The starting design is an 85-residue helical minibinder, modelled against a Vgr related protein. Every structure and binding outcome here comes from computation, and nothing has been measured.

Target: MNGRKLTDREIDICRSLFGDAINYSQVQVFNQKWWPFQPRNITMAPDGNLWFHPDSGLFCDSFCGSSAIMRGHFVHEMVHVWQHQSGIFLPLARHPFCRYDYKLVPGKNFASYGIEQQAEIVSHIYLLKQGLKLKNRYILKQYDGLLPFEIKKALVTG

Starting design: DDEMLIEKLKFWYEILKFFLAQAKNYSSKTLREQIAILRKAYRDLKKEEAKDWKNQEIKDLIKAILELIEIIIAVFKKLDKELNQ

The binder meets the target mainly through its first two helices. Along helix 1, binder E7 and F11 face a target loop that includes W35, F37 and P39. Binder W12 hydrogen-bonds to the backbone of target P91 and lies against target L92, H95 and P96. From helix 2, binder Q34, I37 and L38 gather around target L92, while binder D44 hydrogen-bonds to target H95. Binder L5, L9, L45, E48, W53 and I62 surround target F97.

Each new design edits the best binder so far, called the parent, and is compared with it.

Q34E+L38Q, in helix 2, is predicted to strongly disfavor binding. Binder E34 touches target F89 and L92 as the glutamine did. Binder Q38 trades leucine's nonpolar contact with target L92 for a hydrogen bond to its backbone, and binder L16 replaces I37 against that leucine. Added polarity probably suits this greasy patch poorly, though the edits cannot be judged separately.

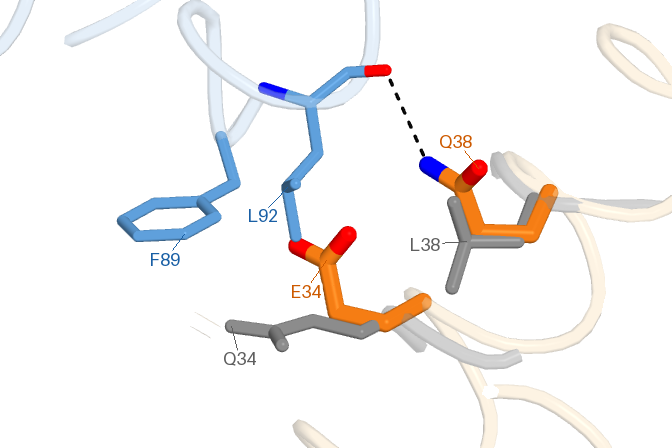
Q34E+L38Q beside target F89 and L92, with old side chains in gray, new ones in orange and target residues in blue. The close-ups each come from a single predicted structure, whose polar contacts are dashed; the text follows the consensus of the predictions, so the two can differ.

In this model, L38N appears to leave the binder far worse at binding. Asparagine only grazes target L92, where leucine rested against it, and binder W12 loses its packing there too. This single edit suggests that position 38 needs a hydrophobic side chain to help enclose the target leucine.

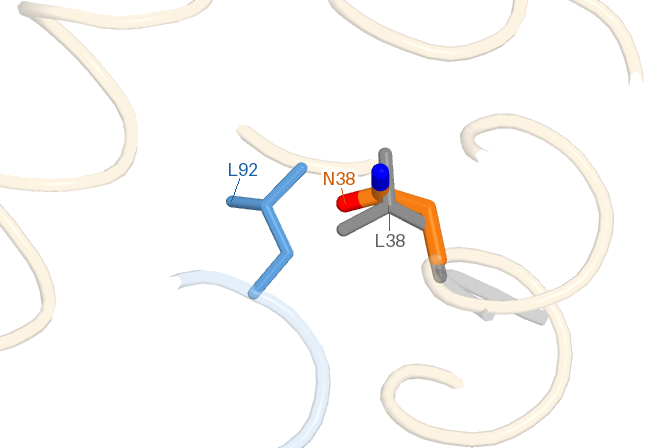
L38N next to target L92.

The edit I37V is computed to be roughly affinity-neutral, so the parent stays. The shorter side chain, also on helix 2, keeps target L92 and A93 but no longer reaches F89. That contact seems dispensable here.

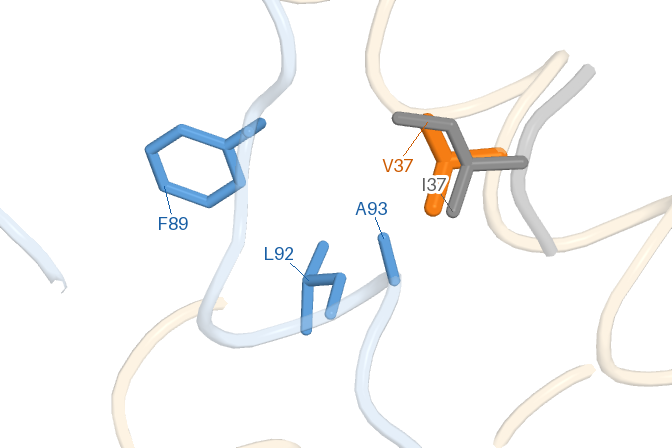
I37V with target F89, L92 and A93.

Upon I37H, the complex is predicted to form less readily. Histidine keeps target L92 and A93 and loses F89, just as valine does, so the missing contact cannot explain the difference. More likely, the polar imidazole is costly to shield from water against these nonpolar groups.

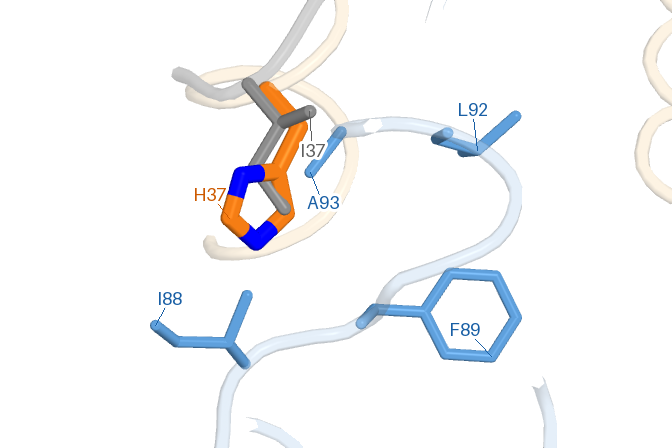
I37H with target I88, F89, L92 and A93.

The binder with W12E+E14F, both in helix 1, is expected to underperform the parent by a wide margin. Binder E12 still touches target H95 and P96, but gives up the tryptophan's hydrogen bond to P91 and its contact with L92. Binder F14 settles against target W35, which the glutamate only brushed, while binder F11 loses target F37. Removing the well-connected indole is the likelier cause, although it is not isolated.

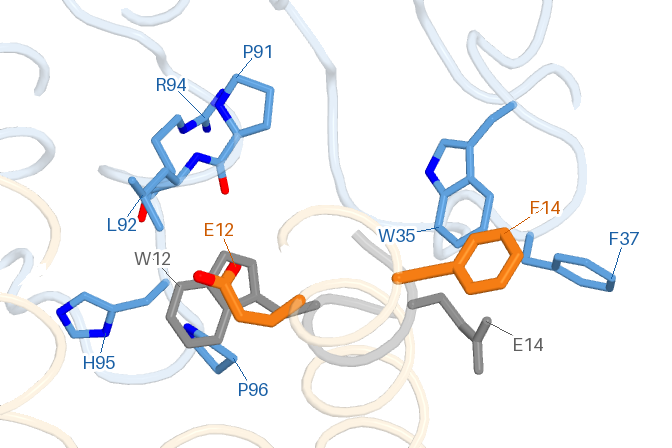
W12E+E14F among target W35, F37, P91, L92, H95 and P96.

Carrying E7M+W12M, the binder is predicted to bind far worse than the parent. Binder M7 touches target P39 as glutamate did. Binder M12 retains target H95 and P96 but loses L92 and the bond to P91, and binder F19 also comes away from P91. Methionine is hydrophobic but has neither tryptophan's broad ring nor its NH donor, which may matter, though the edit at position 7 could contribute.

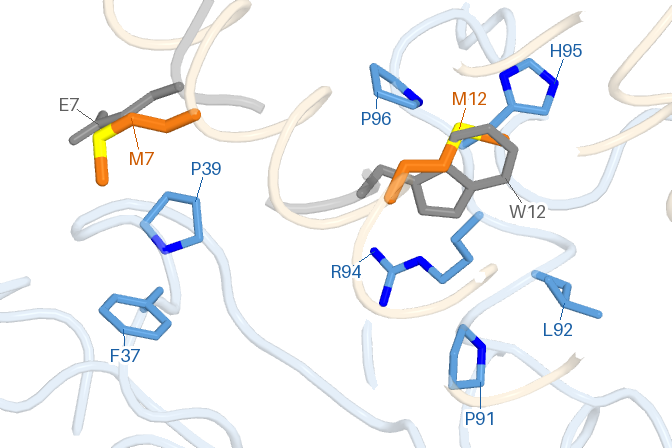
E7M+W12M near target P39, P91, L92, H95 and P96.

E48I, late in helix 2, disfavors binding in the prediction. Both side chains touch target F97, so the contacts do not explain the loss. Even beside an aromatic ring, a greasier residue is not automatically an improvement.

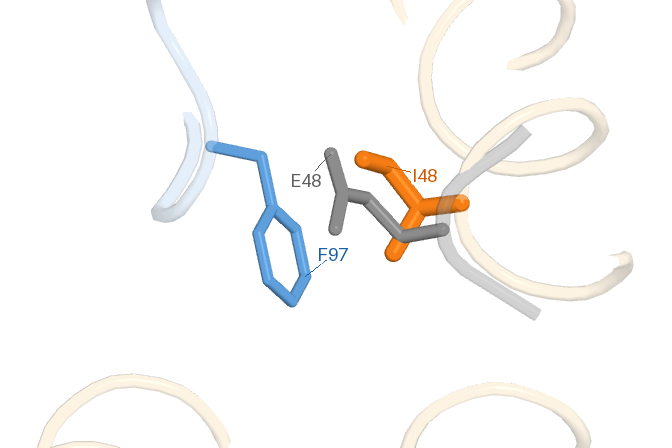
E48I beside target F97.

With I37L, the modelled binder appears no better or worse at binding, and the parent is retained. Leucine meets target F89, L92 and A93 just as isoleucine does. The site seems indifferent to where the side chain branches.

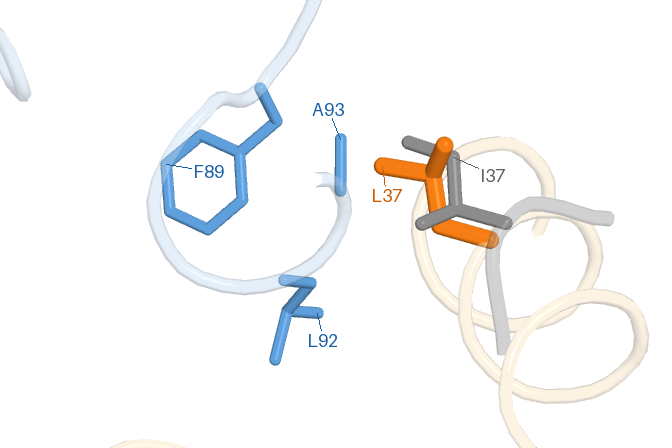
I37L with target F89, L92 and A93.

The edit F11N, in helix 1, is predicted to be affinity-enhancing, and this design becomes the parent. Phenylalanine spread across target W35, F37, Q38, P39 and M44. Asparagine keeps P39 and makes a hydrogen bond to W35, while binder E14 now reaches target F37 and binder I15 reaches target W35. The small amide plausibly supplies a directed bond and lets its neighbors settle against the loop, outweighing the lost aromatic surface.

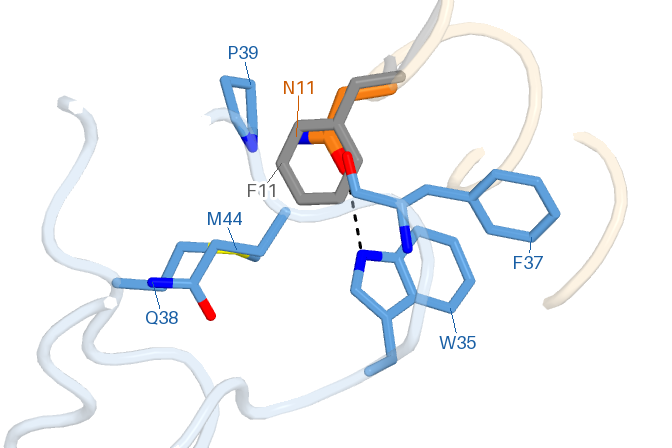
F11N facing target W35, F37, Q38, P39 and M44.

Upon L5V, the computed complex forms about as readily, leaving the F11N parent in place. Valine, near the start of helix 1, still touches target F97, although binder E7 slips off target P39. With several binder residues around F97, a little less bulk here seems affordable.

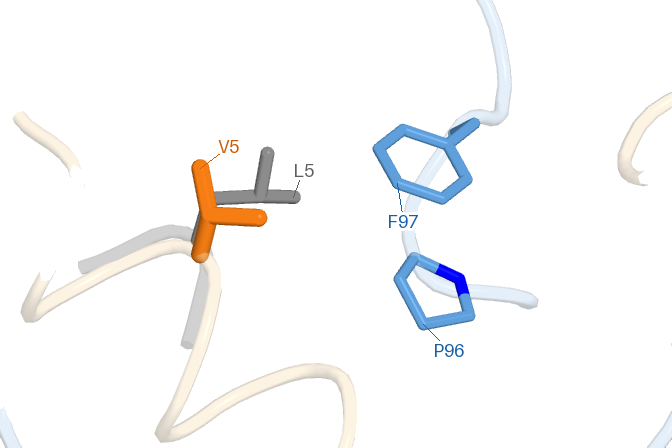
L5V near target P96 and F97.

The binder with L5Y roughly matches the parent in predicted binding, and the edit is not kept. Tyrosine takes over leucine's contact with target F97. Binder N11 gains target F37, while binder M4 loses target N41. Position 5 evidently accepts both smaller and larger side chains without rewarding either.

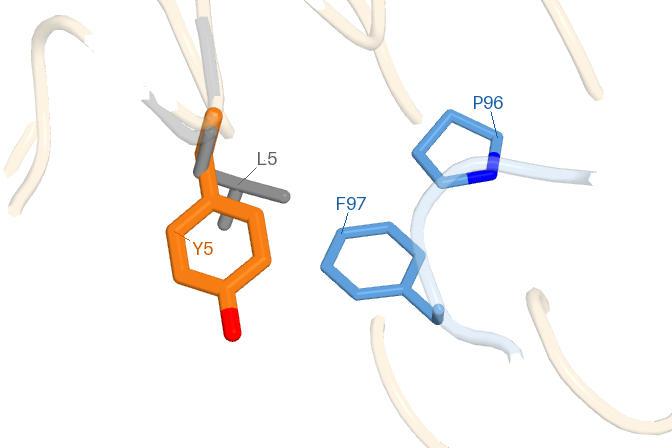
L5Y near target P96 and F97.

Carrying I37Y, the binder is expected to bind much like the parent, which stays. Tyrosine preserves isoleucine's contacts with target F89, L92 and A93, adds I88 and hydrogen-bonds to the F89 backbone. Binder Q34 loses target F89, however, which may offset the gains. A richer set of contacts need not yield a better design.

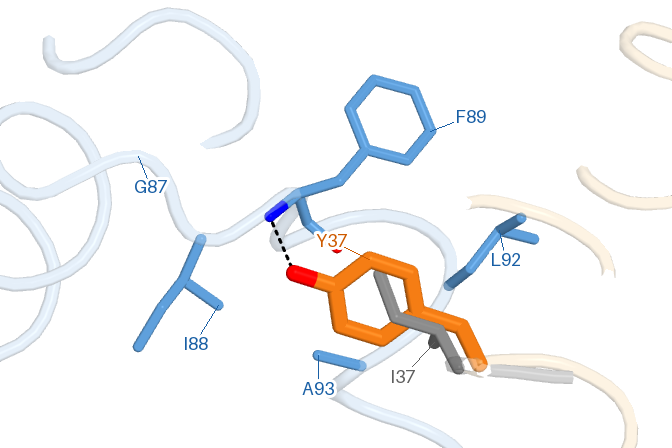
I37Y with target G87, I88, F89, L92 and A93.

E7M, now alone in helix 1, is predicted to disfavor binding. Methionine touches target P39 as glutamate does, so the direct contacts offer no explanation. One possibility is that the negative charge is useful near target R40, even without a salt bridge in the parent. This edit may therefore have contributed to the earlier result with W12M.

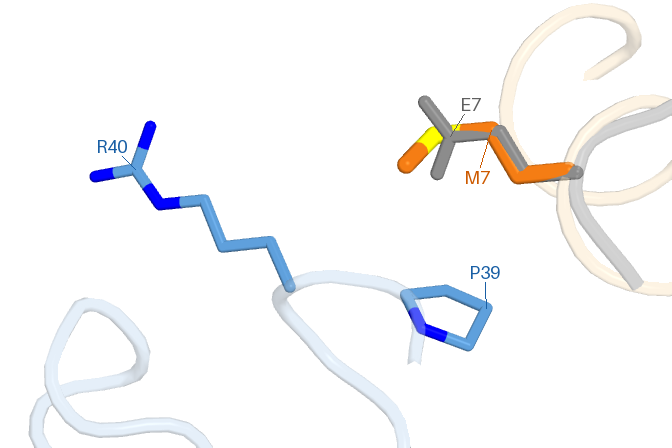
E7M beside target P39 and R40.

In this model, E7Q+L16H appears to leave the binder far worse at binding. Binder Q7 keeps target P39 but drops the charge, and binder H16 presses against target L92, which leucine scarcely reached. Binder W12 exchanges its packing against L92 for a hydrogen bond to that residue's backbone, and binder F18 gains target W34. Binder A41 and L45 both lose target H95. A polar ring beside target L92 may disturb the core, but the lost charge could also matter.

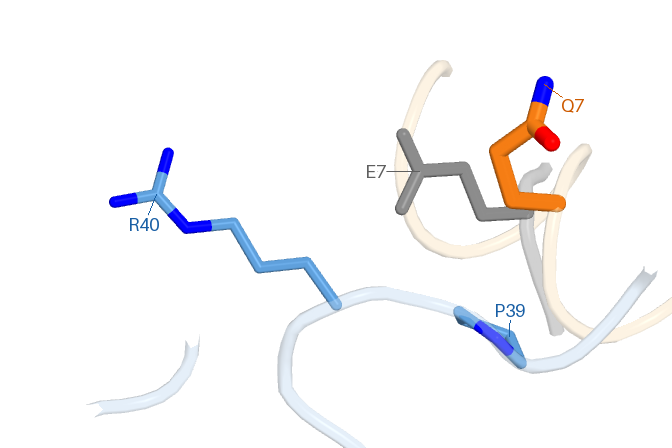
The E7Q edit of this pair, beside target P39 and R40.

The pair L9E+L45F is computed to be strongly affinity-reducing. In the parent, binder L9 on helix 1 touches target P96 and F97, and binder L45 on helix 2 touches target H95 and F97. The variant cannot be placed reliably on the target, so its contacts are unknown. A buried charge, crowding by the larger ring, or both could be responsible.

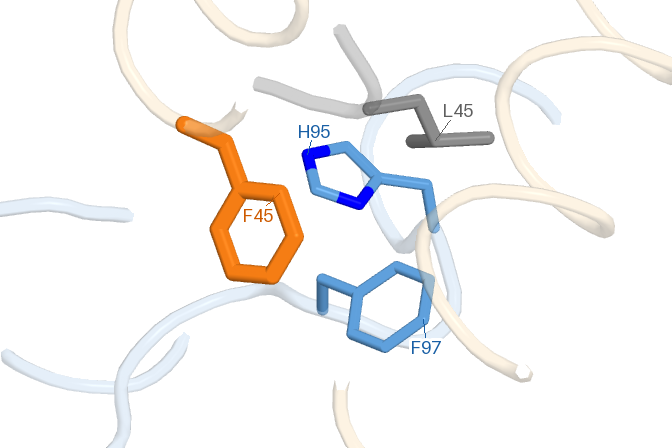
L45F near target H95 and F97, with the variant laid onto the parent's pose.

Upon K8E+F18V, both in helix 1, the complex is predicted to form more readily, and this design becomes the parent, with F11N retained. Binder E8 keeps lysine's contacts with target I42 and P96 and adds P39. Binder V18 touches target W35 as phenylalanine did. Binder E7 now forms a salt bridge with target R40 and a hydrogen bond to its backbone. Binder N11 gains target F37, while binder F19 loses target F89. Reversing the charge may draw the helix toward the arginine, but the smaller residue at position 18 could also help it settle, so neither edit gets sole credit.

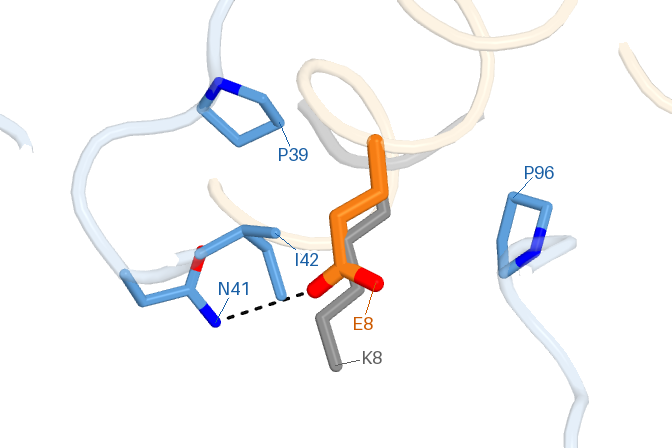
The K8E edit of this pair, with target P39, N41, I42 and P96.

The binder with N11D falls far short of the parent in predicted binding. Asparagine bonded to target W35 and lay against F37 and P39, whereas aspartate merely skims that loop. Binder E7 loses both interactions with target R40 and binder E8 loses P39, although binder F19 regains target F89. The two side chains are almost the same size, which points to chemistry: a carboxylate lacks the amide's donor, is harder to strip of water, and may repel the binder's nearby glutamates.

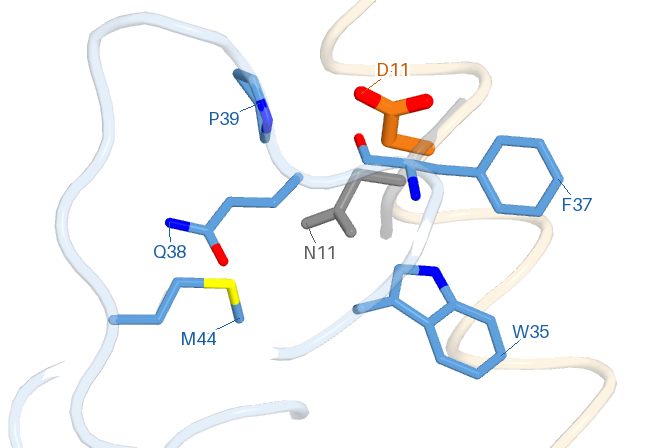
N11D facing target W35, F37, Q38, P39 and M44.

The best design overall carries K8E+F11N+F18V. It is predicted to bind far better than the starting design, and its interface is modelled with confidence.

Final design: DDEMLIEELKNWYEILKVFLAQAKNYSSKTLREQIAILRKAYRDLKKEEAKDWKNQEIKDLIKAILELIEIIIAVFKKLDKELNQ

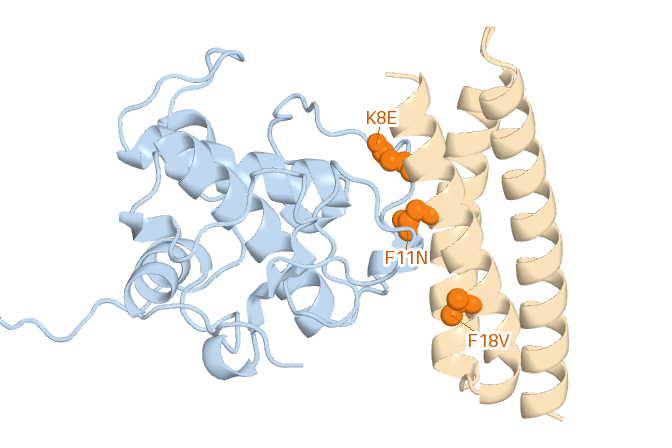
The final complex, with the target in pale blue, the binder in pale orange and the side chains that differ from the start as orange spheres.

Against this target, the predictions favor a largely nonpolar cradle for target P91 through F97. Binder position 38 does best with its leucine against target L92. Tryptophan is the favored choice at binder position 12, where it finally bonds to the backbones of target P91 and L92, though it is only ever replaced alongside another edit. Similarly paired evidence supports keeping binder L9, L16 and L45. Binder D44 supplies a hydrogen bond to target H95 but is never varied.

Along the target loop from W35 to R40, the predictions favor a more polar face: a neutral amide at binder position 11 and a glutamate at position 7, with glutamate at 8 and valine at 18 supported as a pair. Binder position 5 tolerates leucine, valine or tyrosine, and position 37 accepts these as well as isoleucine. The modelled choices to avoid are asparagine at binder position 38, histidine at 37, aspartate at 11, and hydrophobic replacements for binder E7 and E48.